The starting design is a 78-residue minibinder with three helices, and it sits against a largely helical surface of its target, a hemerythrin-like domain-containing protein from Desulfitobacterium. All structures and binding outcomes described here are computed rather than measured.

Target sequence: MSHDLLKKQHTNIRQLVQEIDQEINSGNLEQKAFDLSLKISKLSGILVLHLKSEDDYLYPNLKGSANEEMRKTAQQLYSEMGTLAADFMKYKSTYMSATKIKDNIPEFQEASKKIISALTKRLDTEDRRIYQLI

Starting binder sequence: MTIKQFINVIEEALKNQPPADSAGIELGIYYMVQNYLDDDDDDDDDDDDDREELKALLKRVEAAAKKSIKEYEKEAKQ

Co-folded model of the target and the binder:
Amino acid sequence: MSHDLLKKQHTNIRQLVQEIDQEINSGNLEQKAFDLSLKISKLSGILVLHLKSEDDYLYPNLKGSANEEMRKTAQQLYSEMGTLAADFMKYKSTYMSATKIKDNIPEFQEASKKIISALTKRLDTEDRRIYQLI
Amino acid sequence: MTIKQFINVIEEALKNQPPADSAGIELGIYYMVQNYLDDDDDDDDDDDDDREELKALLKRVEAAAKKSIKEYEKEAKQ
Repeated sequence: MSHDLLKKQHTNIRQLVQEIDQEINSGNLEQKAFDLSLKISKLSGILVLHLKSEDDYLYPNLKGSANEEMRKTAQQLYSEMGTLAADFMKYKSTYMSATKIKDNIPEFQEASKKIISALTKRLDTEDRRIYQLI
Repeated sequence: MTIKQFINVIEEALKNQPPADSAGIELGIYYMVQNYLDDDDDDDDDDDDDREELKALLKRVEAAAKKSIKEYEKEAKQ
């Protein structure tokens, strides 16, 4: 019950990531660059809100859990949170500019694949190893 | 997390946002809050005051987000 909002935040992130991924793979990126830069900015804002929500209202409780596996998973994910946030902020600071996206489209596509994969892996781990069990 | 806790996260983000991040944060808040309010079959309704606060917050953020998007479009046309 109390975790429904956090799960909905995962749904919001996954939906926007899917939109970005589909547009990147559909081609015509020179014409789509502005819309993509805007979506990347929006995803950045959602991620800030989500990570803060988890930092304030999820992870403190998990660190005190009687379940050893959950504590270990939560500690690992929490320790990785700063790195993911920093990597995403670097990605966003670069590609919130349509000009930068168009400057080197293959580089943009590769960077996007890496950051989407990392974010999705974290969400999958949280869903499978934390949210489904609490 | 309760609606009050979610509102608190939103208000802290709006208060503490660096200027360079304001459009993204405003757009992100709008997107998440609108999706939450549109999905109204999910919880009991004992927090009517909290939902009204969230609706008021959405209106405030929508105005800011529209302004930020217009500025962003202006720079992109340069």

The binder's N-terminus and first helix lie against target Leu5, Leu49 and Tyr57. Its second helix places Tyr31 and Met32 over target Asn12 and Ile46, and its third brings Tyr72 to target Phe34 and Leu38. From the binder's loops, Asp21 and Asp39 form salt bridges with target Lys92 and Lys8, respectively. Each candidate is made from, and compared with, the best design so far, called the template.

Candidate 1 changes leucine 27 to aspartate in the binder's second helix, where the leucine rests against target Leu38 and Lys42. The modelled interaction is essentially unchanged, and the template stays. Asp27 keeps only the lysine contact. Binder Tyr31 loses its hydrogen bond to target Gln15, while the backbone of binder Gly24 gains one to target Ser41. A negative charge beside the lysine may offset the lost hydrophobic contact.

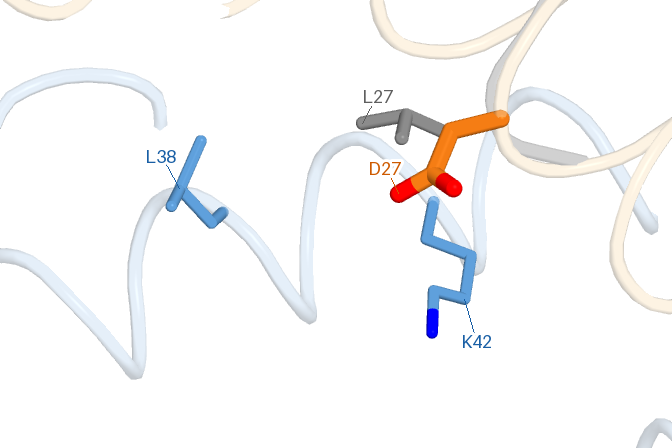
Leucine 27 to aspartate beside target Leu38 and Lys42, with the old side chain gray, the new one orange and target residues blue. Only one of the repeated predictions is pictured each time, with dashes for its possible hydrogen bonds; some don't hold up in repeat predictions, and the text doesn't count them.

Candidate 2 combines methionine 32 to tyrosine, asparagine 35 to serine and aspartate 42 to arginine. In the second helix, Met32 contacts target Gln9, Asn12, Ile46 and Leu49, and Asn35 grazes target Asn12 and Gln15; the binder's loop residue Asp42 has no stable partner. The modelled interface deteriorates. Tyr32 lacks the contact with target Leu49, and neither Ser35 nor Arg42 engages the target. Despite some new packing elsewhere, binder Tyr31 loses target Asn12, Gln15 and Ile46. The added ring may crowd its neighbour, although its effect is not isolated.

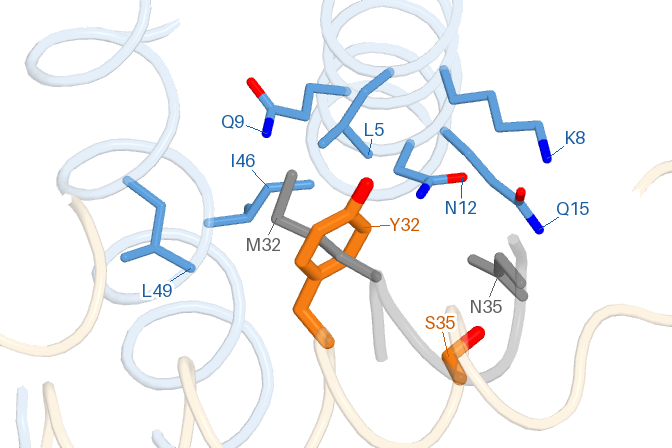
Methionine 32 to tyrosine and asparagine 35 to serine, with target Gln9, Asn12, Gln15, Ile46 and Leu49.

Candidate 3 changes leucine 27 to phenylalanine, at the site facing target Leu38 and Lys42. The modelled interaction gets weaker. The ring keeps both partners and adds target Ser41, so the contacts do not explain the loss, though a rigid aromatic group may fit poorly here.

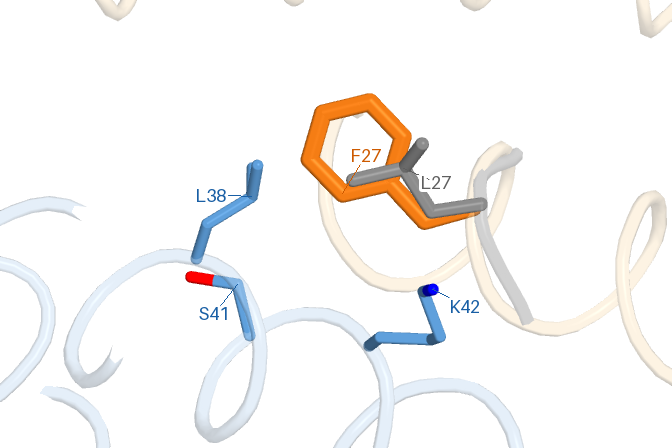
Leucine 27 to phenylalanine, with target Leu38, Ser41 and Lys42.

In candidate 4, the substitution is isoleucine 69 to valine, at a third-helix position that just brushes target Leu38. The modelled interface improves, and this design becomes the template. Val69 makes no persistent target contact, leaving the gain without a direct explanation. Removing a methyl group may let the helix settle more comfortably.

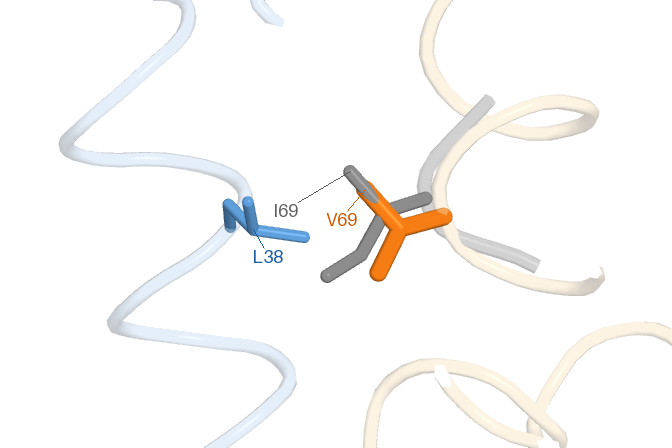
Isoleucine 69 to valine near target Leu38.

Candidate 5 changes asparagine 35 to lysine, where the asparagine lightly touches target Asn12. The result is a weaker modelled interaction. Lys35 lies against that residue and hydrogen-bonds to target Gln15, while binder Tyr31 loses its own bond to Gln15 and binder Met32 loses target Asn12. In this template, the longer side chain seems to compete with its neighbours.

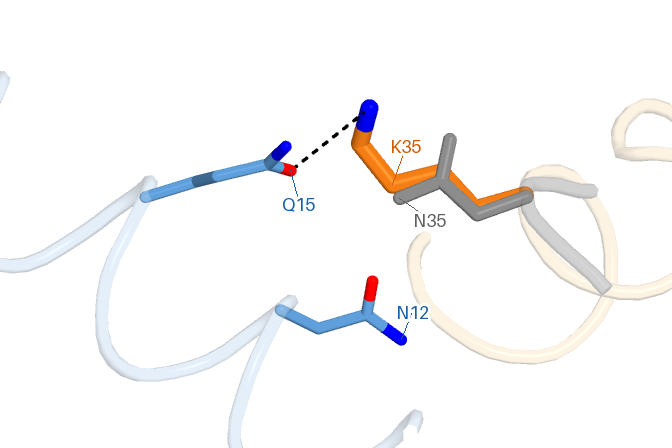
Asparagine 35 to lysine, with target Asn12 and Gln15.

Candidate 6 carries leucine 27 to asparagine, tyrosine 72 to arginine and alanine 76 to glycine. Leu27 contacts target Leu38 and Lys42. In the third helix, Tyr72 lies on target Phe34 and Leu38 and hydrogen-bonds to target Ser37 and the Met96 backbone, while binder Ala76 also meets Phe34. The modelled interface deteriorates. Asn27 loses target Leu38, Arg72 gains a bond to target Ser41 but loses Phe34 and Ser37, and Gly76 scarcely reaches Phe34. Poorer coverage of this hydrophobic patch is a plausible cause, though no single substitution can be blamed.

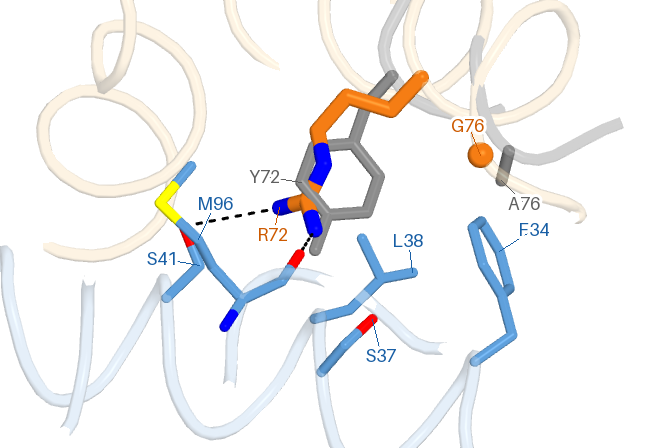
Tyrosine 72 to arginine and alanine 76 to glycine, with target Phe34, Ser37, Leu38, Ser41 and Met96.

Candidate 7 makes a substitution in each helix: glutamate 12 to aspartate, isoleucine 25 to valine and glutamate 73 to serine. Glu12 forms a salt bridge with target Lys52 near the like-charged target Asp56, Ile25 skims target Gly45, and Glu73 leans on target Phe34. Together they weaken the modelled interaction. Val25 and Ser73 keep their partners, but the shorter Asp12 hardly reaches the lysine. The lost salt bridge may contribute, although it is not tested separately.

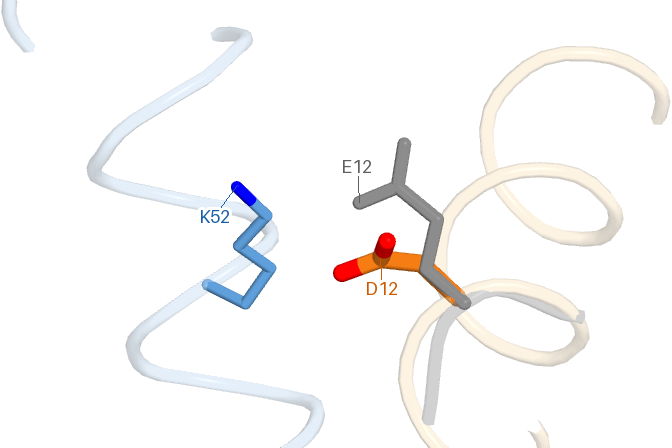
Glutamate 12 to aspartate beside target Lys52.

Candidate 8 changes asparagine 35 to serine alone, replacing a side chain in marginal contact with target Asn12. The modelled interaction holds level, and the template is retained. Ser35 hydrogen-bonds to Asn12, but such a bond may do little more than replace one to water.

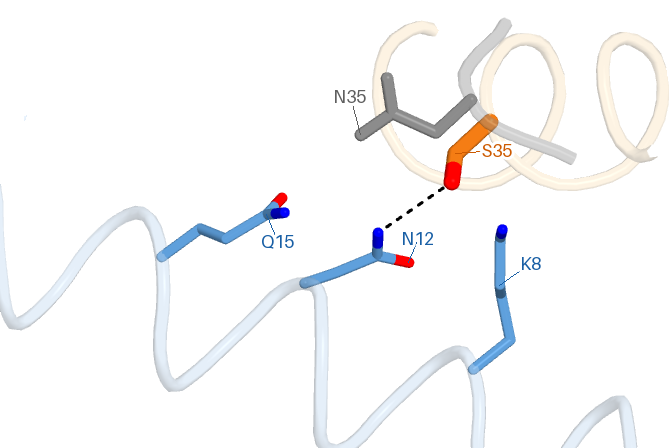
Asparagine 35 to serine, with target Lys8, Asn12 and Gln15.

Candidate 9 changes glutamate 73 to arginine, reversing the charge of a residue that rests on target Phe34. The modelled interface fares about the same, so the substitution is not adopted. Arg73 keeps the contact, suggesting that the ring meets the aliphatic part of either side chain with little regard to charge.

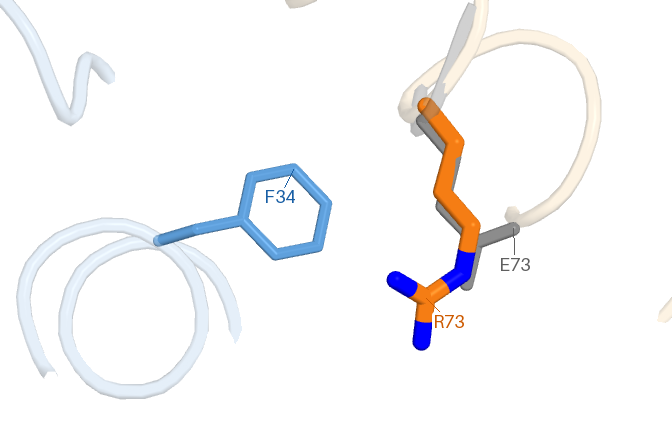
Glutamate 73 to arginine beside target Phe34.

Candidate 10 combines methionine 32 to leucine, tyrosine 72 to arginine and glutamate 73 to arginine. Met32 sits among target Gln9, Asn12, Ile46 and Leu49, Tyr72 engages target Phe34, Ser37, Leu38 and Met96, and Glu73 touches target Phe34. The modelled interaction gets stronger, and all three substitutions join Val69 in the template.

Leu32 and Arg73 preserve their predecessors' contacts. Arg72 keeps those of the tyrosine, adding packing against target Met96 and a hydrogen bond to target Ser41. Binder Asp21, Ile25 and Asn35 settle against target Met96, Val48 and Asn12, respectively, while binder Met1, Leu27 and Tyr31 lose target Leu5, Leu38 and Gln15. Since Arg73 alone is neutral, the gain probably involves the less flexible Leu32, the hydrogen-bonding reach of Arg72, or both. Arg72 also appears in the weaker candidate 6, so it does not guarantee a gain.

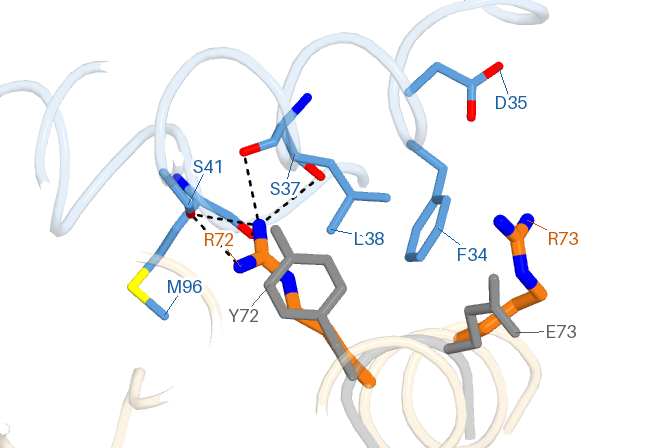
Tyrosine 72 to arginine and glutamate 73 to arginine, with target Phe34, Ser37, Leu38, Ser41 and Met96.

Candidate 11 applies asparagine 35 to lysine to the new template, in which the asparagine lies against target Asn12. The modelled interaction shows no appreciable change, and the template stands. Lys35 keeps that contact, binder Met1 regains target Leu5, and binder Tyr36 loses target Lys8. Unlike in candidate 5, binder Tyr31 has no bond to target Gln15 to lose. This is at most a partial explanation, because candidate 1 loses that bond without penalty.

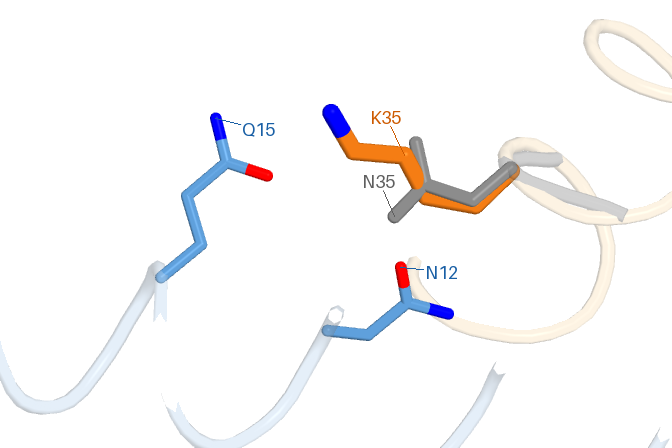
Asparagine 35 to lysine near target Asn12 and Gln15.

Candidate 12 changes aspartate 42 to alanine, in the binder's acidic loop, where the aspartate has no lasting target contact. The modelled interface neither improves nor deteriorates, and the aspartate stays. Ala42 only grazes target Lys8, and binder Met1 regains target Leu5, apparently too little to matter.

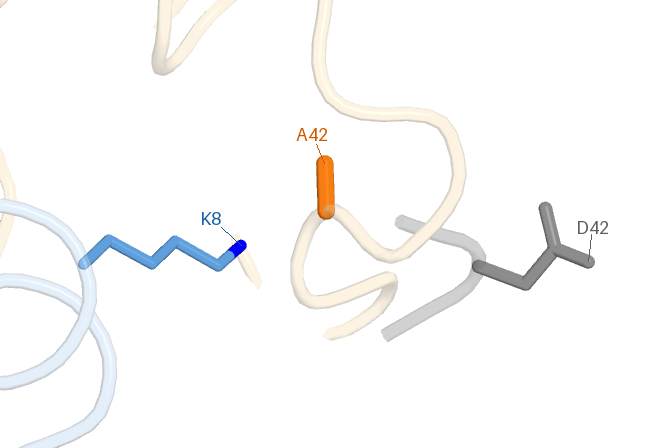
Aspartate 42 to alanine near target Lys8, with the old binder superimposed on the new pose.

Candidate 13 changes aspartate 44 to glutamate, at another loop position without a stable target partner. The modelled interaction remains comparable, leaving the template in place. Glu44 keeps the charge and likewise makes no lasting contact, which probably accounts for the result.

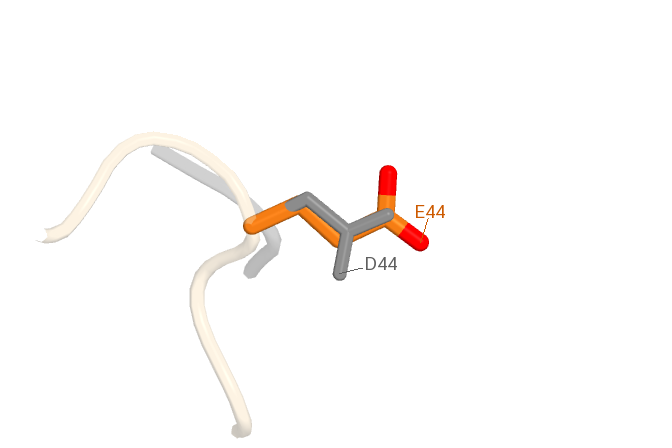
Aspartate 44 to glutamate, with no target residue near enough to draw.

In candidate 14, aspartate 41 to leucine replaces a loop residue close to the like-charged target Asp4. There is little effect on the modelled interface, and the template is kept. Leu41 finds no steady partner, and any repulsion it removes is probably mild.

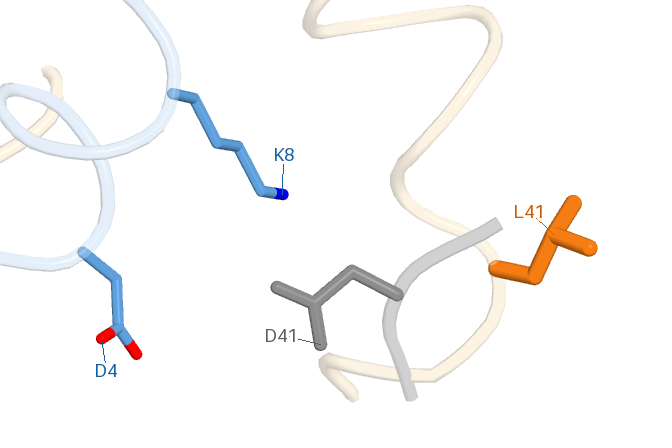
Aspartate 41 to leucine, with target Asp4 and Lys8.

Candidate 15 changes isoleucine 25 to valine, where the second helix meets target Val48. The modelled interaction is about as strong as before, and the isoleucine stays. Val25 loses that contact and only skims target Gly45, suggesting that this packing contributes little.

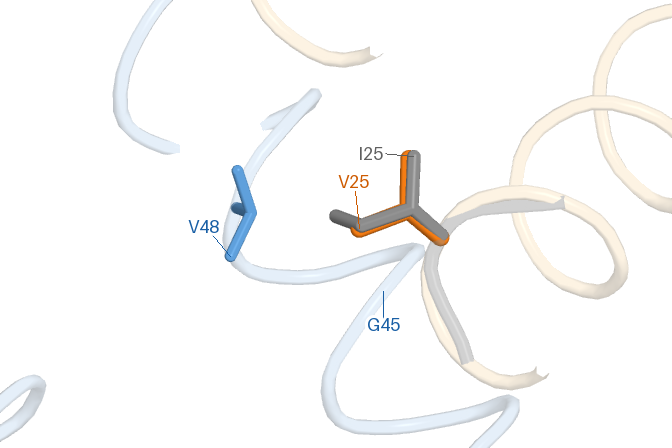
Isoleucine 25 to valine, with target Gly45 and Val48.

Candidate 16 combines asparagine 35 to lysine, aspartate 48 to glutamate and arginine 60 to lysine. Asn35 touches target Asn12, whereas the other two, in the third helix, have no persistent target contacts. The modelled interface is much the same, and none is carried forward. Lys35 retains its partner and binder Met1 regains target Leu5, as in candidate 11. Glu48 and Lys60 conserve charge away from the interface, so they probably matter little.

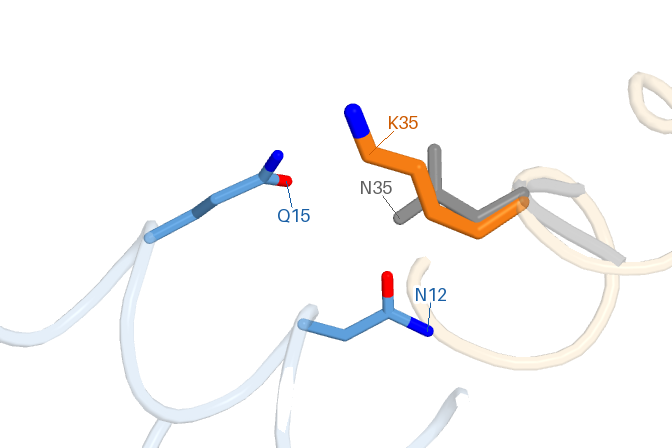
Asparagine 35 to lysine beside target Asn12 and Gln15.

Candidate 17 changes alanine 76 to glutamine, near the binder's C-terminus and against target Phe34. The modelled interaction stays level, so the alanine remains. Gln76 keeps the ring contact and hydrogen-bonds to the backbone of target Met96 and Ala98, but binder Arg72 loses a bond to target Ser37. These changes may cancel.

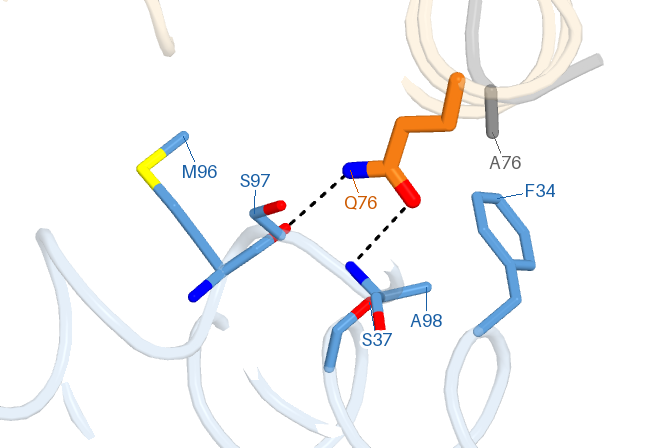
Alanine 76 to glutamine, with target Phe34, Ser37, Met96, Ser97 and Ala98.

Candidate 18 changes tyrosine 36 to valine, at a second-helix position covering target Leu5 and Lys8. The modelled interface is on a par with that of the template, which is retained. Val36 keeps only Leu5, and binder Phe6 loses its contact with that target residue. The aromatic ring therefore seems dispensable.

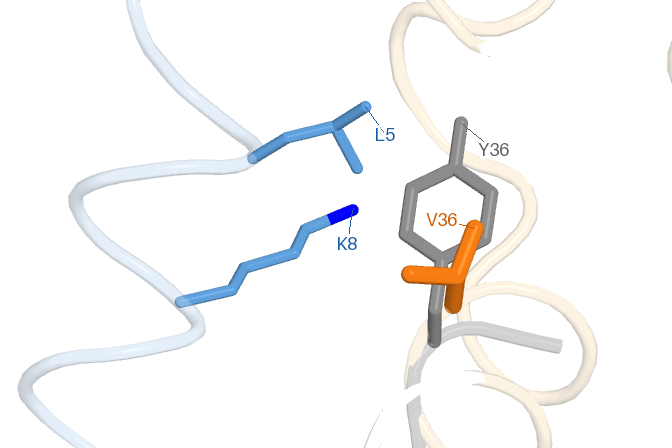
Tyrosine 36 to valine, with target Leu5 and Lys8.

Candidate 19 changes aspartate 21 to glycine. This loop aspartate forms a salt bridge with target Lys92, hydrogen-bonds to target Ser41 and rests on target Met96. The modelled interaction gets weaker. Gly21 makes none of these contacts, and binder Arg72 loses its packing against Met96, although binder Ile25 gains target Gly45 and Leu49. The aspartate probably anchors the loop, which glycine may also make more flexible.

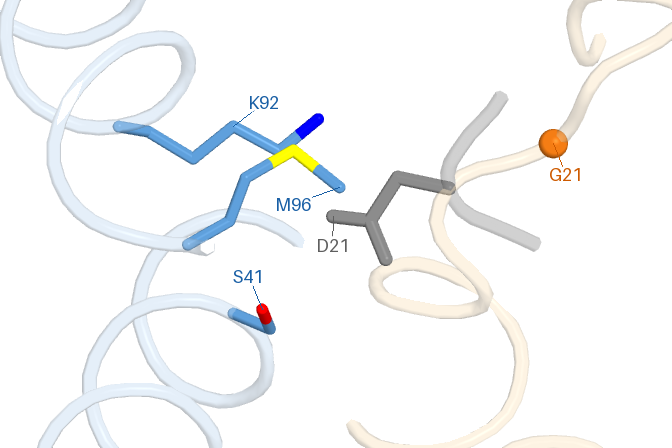
Aspartate 21 to glycine, with target Ser41, Lys92 and Met96.

The best design overall is candidate 10, which differs from the start by methionine 32 to leucine, isoleucine 69 to valine, tyrosine 72 to arginine and glutamate 73 to arginine. Its modelled interaction is stronger than that of the starting design, and its interface is predicted with confidence.

Final binder sequence: MTIKQFINVIEEALKNQPPADSAGIELGIYYLVQNYLDDDDDDDDDDDDDREELKALLKRVEAAAKKSVKERRKEAKQ

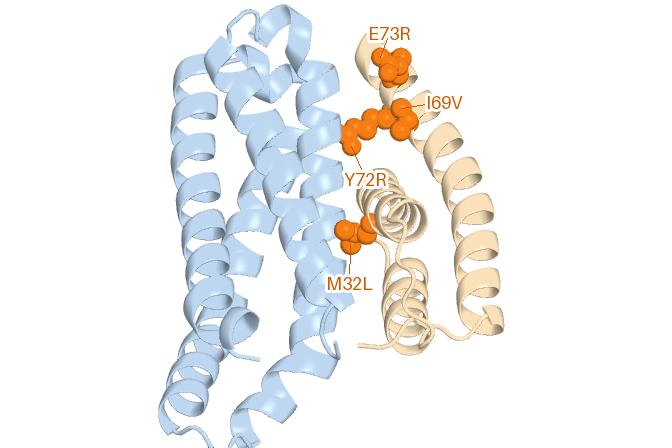
The final complex, with the target pale blue, the binder pale orange and side chains that differ from the start as orange spheres.

Against this target, the predictions favor a binder that covers two hydrophobic patches and secures them with polar contacts. Binder Val9, Ile29, Tyr31 and an aliphatic residue at position 32 cover the patch around target Ile46 and Leu49. Binder positions 69, 72, 73 and 76 cover target Phe34 and Leu38, with valine preferred to isoleucine at 69. Arginine at 72, in the company of Leu32 and Arg73, combines this packing with hydrogen bonds to target Ser37, Ser41 and Met96. Binder Asp21, facing target Lys92, is the best-supported polar anchor. The contacts of binder Met1 with target Ser2 and Tyr57, and of binder Asp39 with target Lys8, persist but are untested.

The predictions disfavor glycine at binder position 21 and phenylalanine at 27, and lysine at 35 is neutral at best. Tyrosine at 32, aspartate at 12 and glycine at 76 are suspect, but appear only in combinations. The single substitutions tried at binder positions 25, 36, 41, 42 and 44 are tolerated, and extra hydrogen bonds from 35 or 76 do not by themselves strengthen predicted binding.